Client: Which surface of the target does the binder cover?

Consultant: The target is a DNA-binding protein from Microbacteriaceae, and the binder, an antibody Fv, covers its N-terminal strand, the following loop and one face of a C-terminal helix. All structures and outcomes here are model predictions, so experiments might disagree.

Client: Here is the target: MSTTVTLDRLTYPVTEVIRISGLSRSEVYRRVKTGDLDSIRVGAKSGKIAVPAAALAKLLNGTTND

And the starting antibody, numbered sequentially along each chain: VH: QVQLQESGPGLVKPSETLSLTCTVSGGSESISDQYLGWIRQPPGKGLEWIGSIAGLDNTNYNPSLKSRVTISVDTSKNQFSLKMNSMTAADTAVYYCAREMLVLIFTDRPQPSFAFDYWGQGTLVTVSS VL: QSALTQPPSVSGAPGQRVAISCTGSSADSGDDIIVHWYQQLPRTAPKLLIYGNSNRPSGVPDRFSGSQSGTSASLVITGLQPEDEADYFCQSNLGGGTILVFGTGTKVTVL

Co-folded model of the target and the binder:
């Protein structure tokens, strides 16, 4: 059974990664910390974590591999 | 709601350069976080993709047009632009800007694809002396 | 050949079913085609009608449906209405997703 996902942004904040991937907040942050989910810091002051669309696509392909 | 609006001259002389600008508004994201493209349609004919840009400088062009096309972004104005050199009568068309979205279908052999989810109204460019 | 071929025209009476094919011509593709569909009403910009072969954006009536098999895709309009008279284009990606190509276009006429 195929699943369709649309990604209209180049980068995604963690809140969107949680919503799109279905992973828990703690699991998303764990993967960012370990490097299993590529991420960047956005904005010099905030240093907020953003996940590039390519990294999110790779994550989504892995979660549907069952 | 994302809105796109083309602007630029409606008349271009043969051999000269077309310069069009698209203003992107109504969305929450900066133009540098979007996928954007240019498409044209000669009167009474089909659609032809010209090129796309992701963010600031990640461009892809139709191979048949690549030698004379440049797409660029101005983040301060939330605009992106099309330049097309060496215009001829065959380039007379309605020119559209559009936003793209990445469509992912997860199967045994996943394939990425882009769709154009929001379009500008189009602007007619006539190439005539 | 990287063209997506569509019939030039199809027609139907109000309430009938019409189908529009979109056929890829790649000789070396082992991958299934992913197709998007656009409706272009007279003298207007195209509008996304179907994406990812079969998904309808919000606001598109359920009488529009899409399907795919191999290198071919199909758009079906059931319960054809006068406002469905328009040009319809399929679109796909080539070159690992970096090259976008439109189909040749189909004019739908409501009799």
């Amino acid at each position: 059974m195929s699943t369709t996902v649309t990604l209209d942004r180049l980068t995604y904040p963690v809140t969107e990664v949680i919503r799109i991937s279905g992973l828990s907040r703690s699991e998303v942050y764990r993967r960012v910390k370990t490097g299993d989910l590529d991420s960047i810091r956005v904005g010099a002051k905030s240093g907020k974590i953003a996940v590039p669309a390519a990294a999110l696509a790779k994550l989504l392909n892995g979660t549907t591999n069952d | 709601q994302v809105q796109l609006q083309e602007s630029g001259p409606g008349l271009v002389k043969p051999s000269e350069t077309l310069s069009l600008t698209c203003t992107v508004s109504g969305g929450s994201e900066s133009i540098s976080d979007q996928y954007l493209g240019w498409i044209r349609q000669p009167p009474g004919k089909g659609l032809e993709w010209i090129g796309s840009i992701a963010g600031l400088d990640n461009t892809n062009y139709n191979p048949s047009l690549k030698s004379r096309v440049t797409i660029s972004v101005d983040t301060s104005k939330n605009q992106f632009s099309l330049k097309m050199n060496s215009m001829t009568a065959a380039d007379t068309a309605v020119y559209y800007c559009a936003r793209e979205m990445l469509v992912l279908i997860f199967t045994d052999r996943p394939q990425p694809s882009f769709a154009f989810d929001y379009w500008g109204q189009g602007t007619l460019v006539t190439v005539s002396s | 050949q990287s063209a997506l071929t569509q019939p030039p025209s199809v027609s139907g009476a109000p309430g009938q079913r019409v189908a529009i094919s979109c056929t890829g011509s790649s000789a070396d593709s082992g991958d299934d085609i992913i197709v998007h569909w656009y409706q272009q009403l007279p003298r207007t910009a195209p509008k996304l009608l179907i994406y990812g072969n079969s998904n309808r954006p919000s606001g598109v009536p359920d009488r529009f449906s899409g399907s795919q098999s191999g290198t071919s895709a199909s758009l079906v309009i059931t319960g054809l209405q006068p406002e469905d008279e328009a040009d319809y284009f399929c679109q796909s990606n080539l070159g690992g997703g970096t090259i976008l190509v439109f189909g040749t276009g189909t004019k739908v006429t409501v009799l």

If the heavy L102I variant were made, would it lose its grip?

Consultant: Yes, its predicted grip loosens. Heavy L102, in CDR-H3, pairs its backbone with target L7 and packs against that side chain. Isoleucine yields no reliable pose; branching nearer the backbone may spoil the fit.

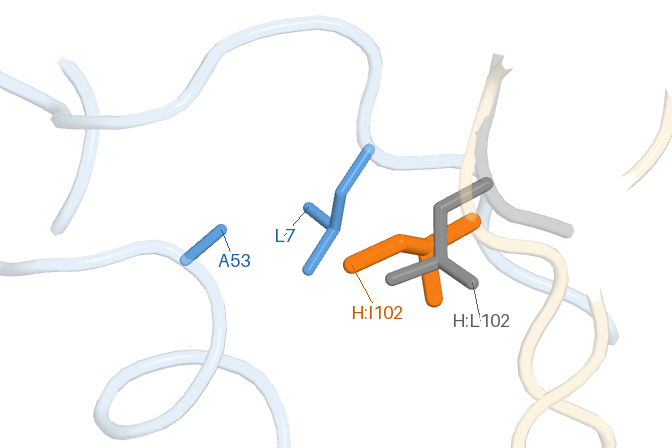
Heavy L102I beside target L7 and A53, with the old side chain gray, the new one orange and target residues blue. Throughout, dashed lines are the polar contacts of just the one model drawn; the text follows the consensus of the predictions, so the two can differ.

Client: Is heavy Y35L+V103D+F106V likely to harm binding?

Consultant: Yes, a large loss is predicted. Heavy Y35, in CDR-H1, rests on target D8, R9 and L10. Heavy V103 skims the strand, and heavy F106 bridges target T3 and V5 to helix residues L60 and N61. The variant has no dependable pose. Shrinking two aromatics and adding a charge could each contribute.

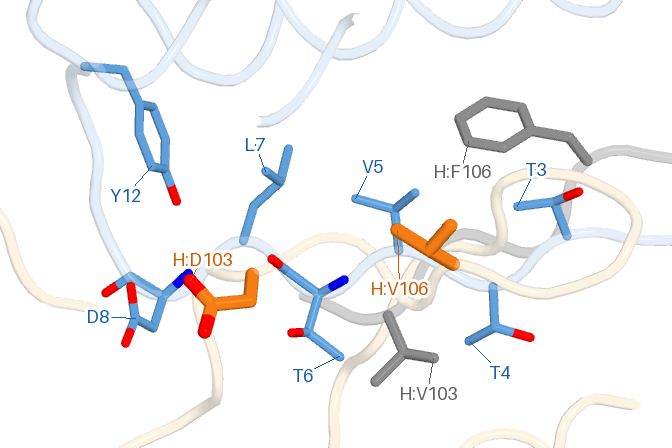
Heavy F106V+V103D laid onto the earlier pose, along target T3 to D8.

Client: Is heavy R99T+F106L with light Y51G worth it?

Consultant: Not for binding; no change is expected. Heavy T99 gives up the salt bridge to target D8, and light G51, in the framework, loses its packing on target T6. Heavy L106 keeps the backbone bond to T3 and most of the packing, trading N61 for T64. Those losses seem affordable, at least in this combination.

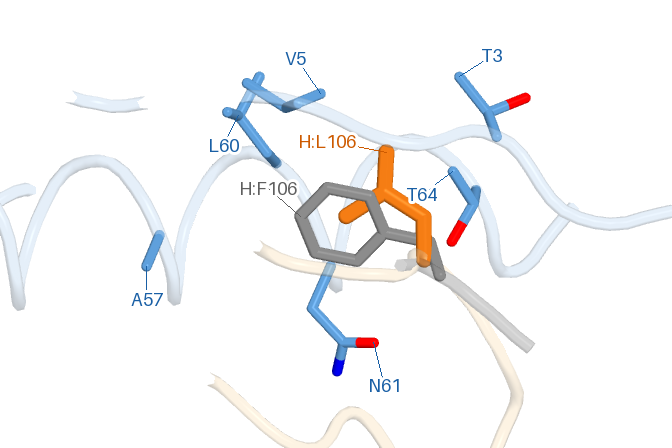
Heavy F106L among target T3, V5, L60, N61 and T64.

Client: Should I expect heavy T107R to boost binding?

Consultant: No, expect about the same. Threonine grazes target S2, while arginine lies against M1 and S2. Heavy D117 also no longer sits close to the like-charged target D8. Contact with a probably mobile chain end may count for little.

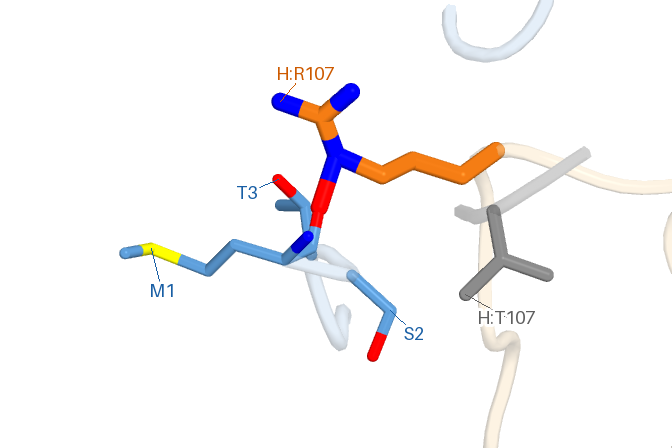
Heavy T107R near target M1, S2 and T3.

Client: Is binding lost with heavy R99H+L102Y+F106R?

Consultant: It declines in the prediction, and the pose is uncertain. The replacements alter the partner of target D8, enlarge the side chain on L7 and put a charge where phenylalanine meets V5 and L60. That greasy patch seems a poor home for arginine, but the effects can't be separated.

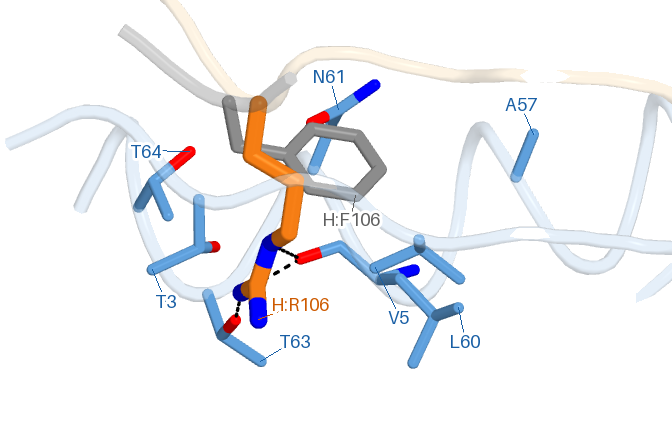
Heavy F106R near target V5, L60 and N61.

Client: Would heavy G55R+I105L+T107E loosen the grip?

Consultant: Yes, the model gives a looser grip and no trustworthy pose. Heavy G55, in CDR-H2, only brushes target L10, while heavy I105 and T107 skim the start of the strand. Such faint contacts don't explain the loss.

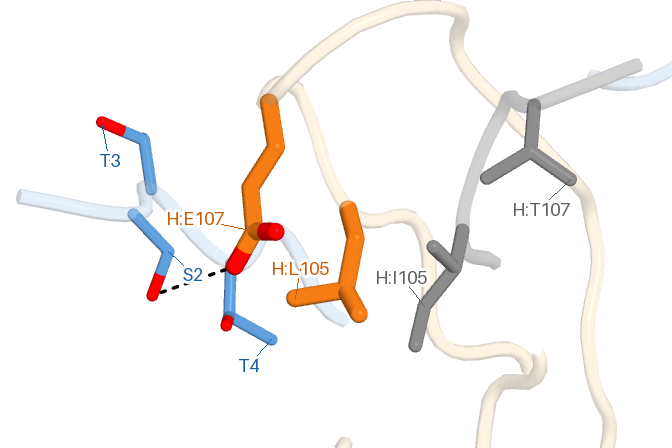
Heavy I105L+T107E beside target S2, T3 and T4.

Client: Is heavy D33P likely to be harmful?

Consultant: Yes, it is predicted to be. Heavy D33, in CDR-H1, forms a salt bridge with target R9 and hydrogen bonds with L10 and T11, including a backbone pairing with L10. Proline lacks both a backbone NH and a polar side chain, which may be why no clear pose emerges.

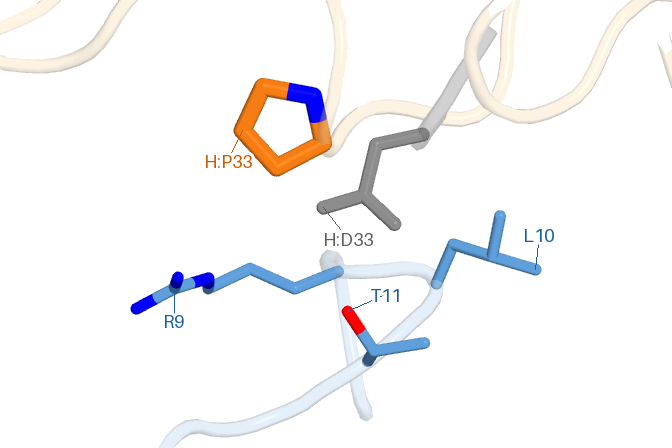
Heavy D33P against target R9, L10 and T11.

Client: I'm thinking about heavy A54G. Worth it?

Consultant: Probably not; binding is predicted to fall. The alanine only just reaches target L10, yet glycine leaves the pose unresolved. Extra flexibility in CDR-H2 might matter more than that contact.

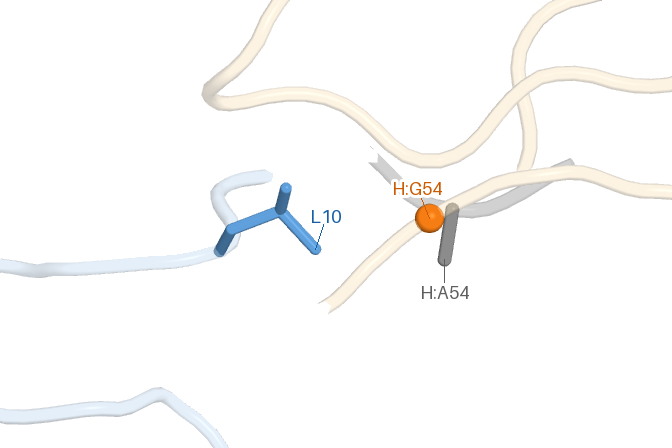
Heavy A54G next to target L10.

Client: Should I expect a boost from heavy G55V?

Consultant: No, expect a decline, with no convincing pose. This glycine lies at the edge of target L10. Both valine and arginine here appear in weaker designs, so perhaps room is short or the loop needs glycine's backbone freedom.

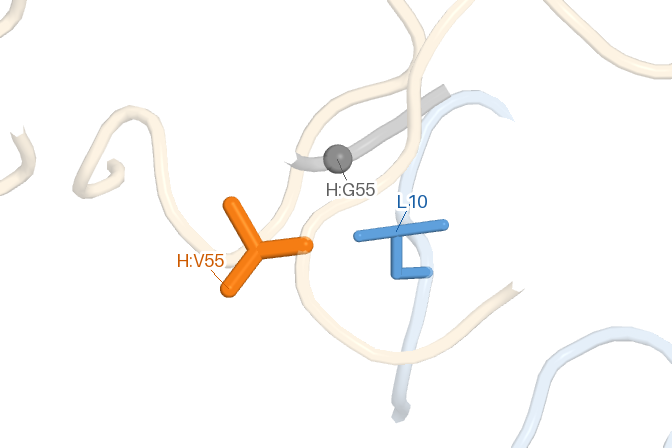
Heavy G55V next to target L10.

Client: Does heavy L102F cost binding?

Consultant: Yes, predicted binding drops. Leucine fits against target L7, but the ring gives no settled pose. Since isoleucine also falls short, shape appears to matter here beyond hydrophobicity.

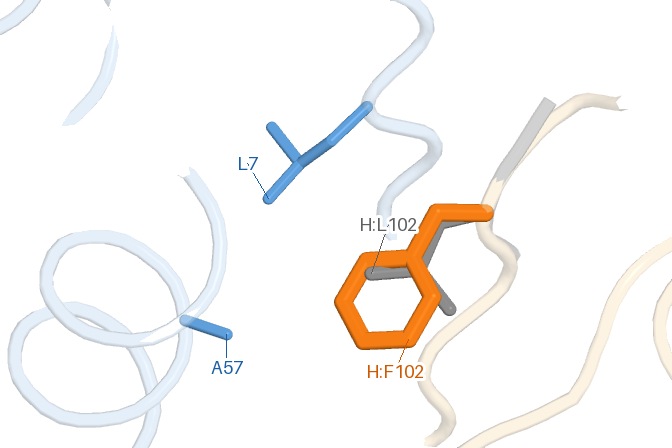
Heavy L102F near target L7 and A57.

Client: Would the heavy D33N variant lose its grip?

Consultant: No, its predicted grip tightens, making it the best design so far. Asparagine gives up the salt bridge to target R9 and the packing on L10, but keeps the hydrogen bonds to L10 and T11. Heavy A54 now packs on L10, and heavy D117 is no longer close to target D8. A neutral amide may suit this loop better, since it can donate as well as accept hydrogen bonds and costs less to bury.

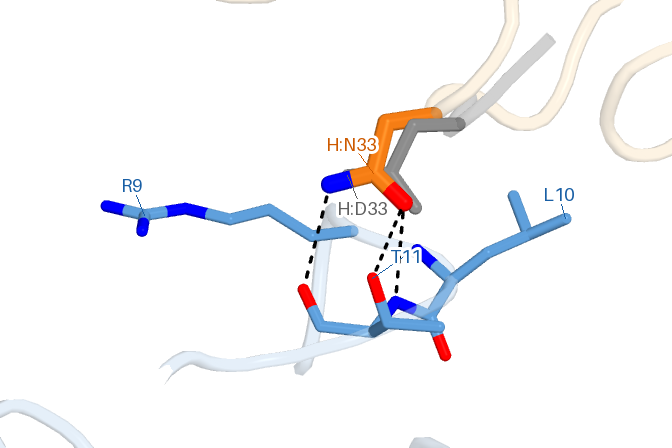
Heavy D33N against target R9, L10 and T11.

Client: On top of that, is heavy Y35H+L104E+F106L likely to do harm?

Consultant: Yes, predicted binding falls sharply, with no reliable pose. Histidine offers the target loop a smaller ring, and glutamate replaces a leucine that pairs backbones with target V5 and packs on L7 and A57. Heavy F106L was tolerated in another combination, so suspicion falls on those two, especially the charge among nonpolar residues.

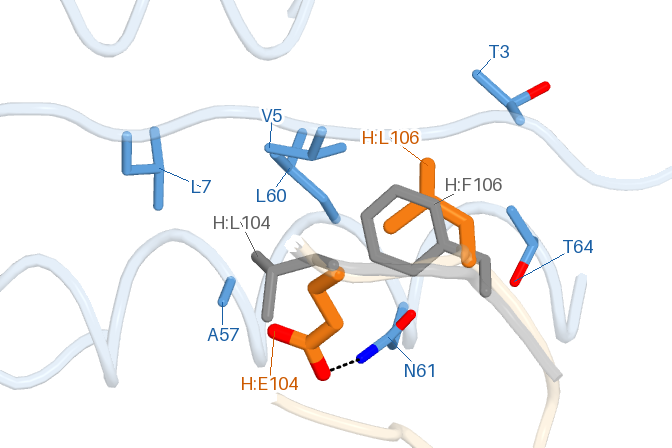
Heavy F106L+L104E near target V5, L7, A57 and L60.

Client: What about heavy Y35W? Worth it?

Consultant: Probably, yes. A gain is predicted, and it joins heavy N33 in the best design so far. Tryptophan keeps tyrosine's contacts with target D8, R9 and L10 and also reaches helix residue A53. Heavy F106 regains packing on T3, while heavy N33 loses a hydrogen bond to L10 and heavy A54 its packing there. Spanning loop and helix with a broader ring plausibly outweighs those losses.

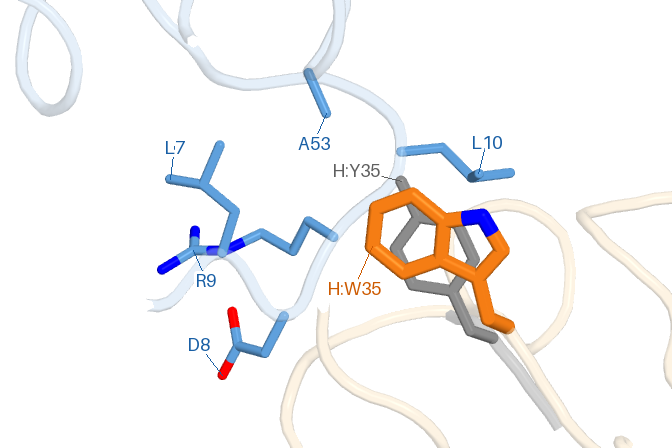
Heavy Y35W among target D8, R9, L10 and A53.

Client: Should I expect heavy R109G+P110M+D117Q to boost binding?

Consultant: Yes, a boost is predicted, and all three carry forward. In CDR-H3, proline only grazes target N61, whereas methionine packs on both A57 and N61. Heavy G109 and Q117 lightly touch N61 and D8 respectively, where their predecessors had no lasting contact, and heavy L104 adds packing on V5. Better helix coverage is a plausible cause, though no single replacement can take the credit.

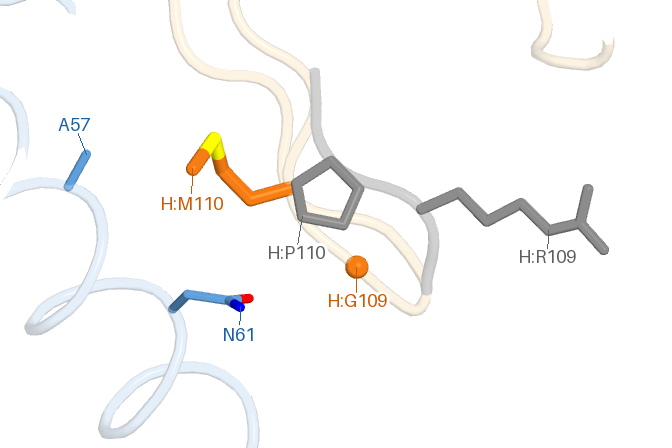
Heavy P110M+R109G beside target A57 and N61.

Client: Is binding lost with heavy Q34L+T107S and light L100N?

Consultant: No, it's preserved in the prediction, without a gain to carry forward. Heavy L34 brushes target D8 as well as L10, heavy S107 packs on S2 as threonine does, and light position 100 stays off the target. Heavy R99 adds a hydrogen bond to the D8 backbone, to no evident benefit.

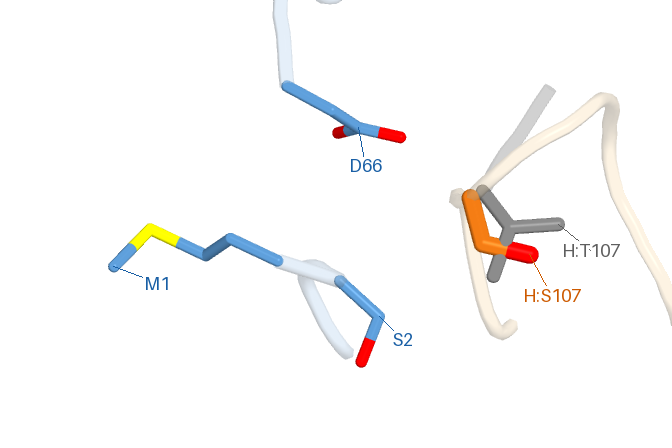
Heavy T107S near target M1, S2 and D66.

Client: Would heavy N33L with light Y51Q+N55L loosen the grip?

Consultant: Yes, greatly, according to the model. Heavy L33 keeps the backbone pairing with target L10 but loses the hydrogen bonds to T11. Light Q51 swaps packing on T4 and T6 for a hydrogen bond to T6, and light L55, in CDR-L2, still touches T4 but loses its hydrogen bond. Heavy L102 also stops packing on L7. Leucines probably serve these threonines poorly, though the blame may be shared.

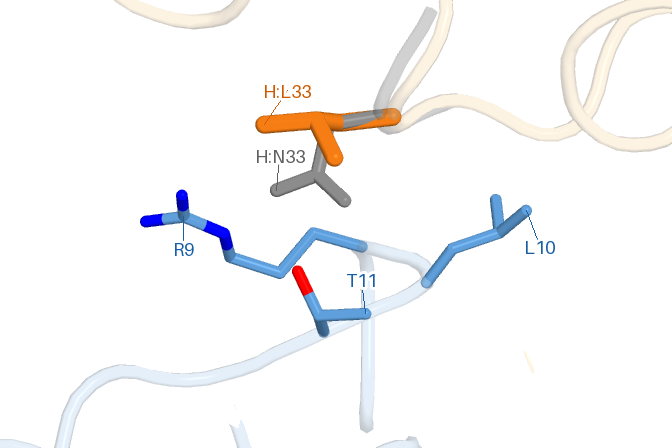
Heavy N33L against target R9, L10 and T11.

Client: Which design is best overall?

Consultant: Heavy D33N+Y35W+R109G+P110M+D117Q, with the light chain unchanged. It is predicted to bind far better than the start, with moderate confidence in the modelled interface.

Its sequence is: VH: QVQLQESGPGLVKPSETLSLTCTVSGGSESISNQWLGWIRQPPGKGLEWIGSIAGLDNTNYNPSLKSRVTISVDTSKNQFSLKMNSMTAADTAVYYCAREMLVLIFTDGMQPSFAFQYWGQGTLVTVSS VL: QSALTQPPSVSGAPGQRVAISCTGSSADSGDDIIVHWYQQLPRTAPKLLIYGNSNRPSGVPDRFSGSQSGTSASLVITGLQPEDEADYFCQSNLGGGTILVFGTGTKVTVL

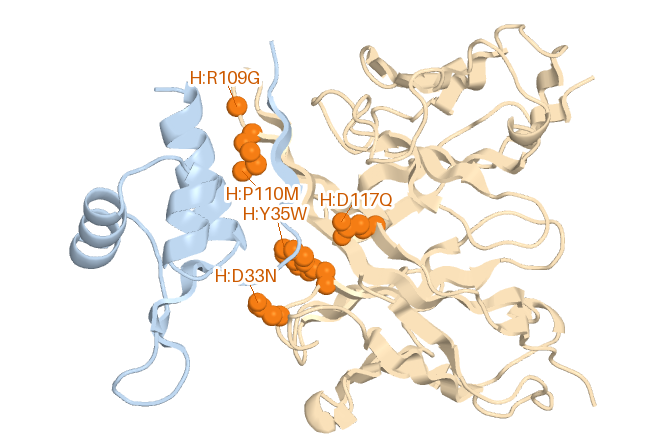
The whole final complex, with the target pale blue, the binder pale orange and side chains that differ from the start as orange spheres.

Client: So what does this target want from a binder?

Consultant: The predictions favor a CDR-H3 that pairs its backbone with target L7, V5 and T3 through heavy 102, 104 and 106. They favor leucine at 102 and 104, a sizeable hydrophobic residue at 106, and possibly methionine at heavy 110 against the helix. At the target loop, they prefer asparagine at heavy 33 and tryptophan at heavy 35. The best design also retains heavy E29 and R99 opposite target R9 and D8, and light Y51 and N55 along the strand's threonines, although R99 and Y51 appear negotiable.

They argue against isoleucine or phenylalanine at heavy 102, proline at 33, glycine at 54 and valine at 55. More tentatively, from combined replacements, avoid charges at heavy 104 and 106, smaller side chains at heavy 35, and nonpolar residues in place of the hydrogen-bond partners of target T4 and T11.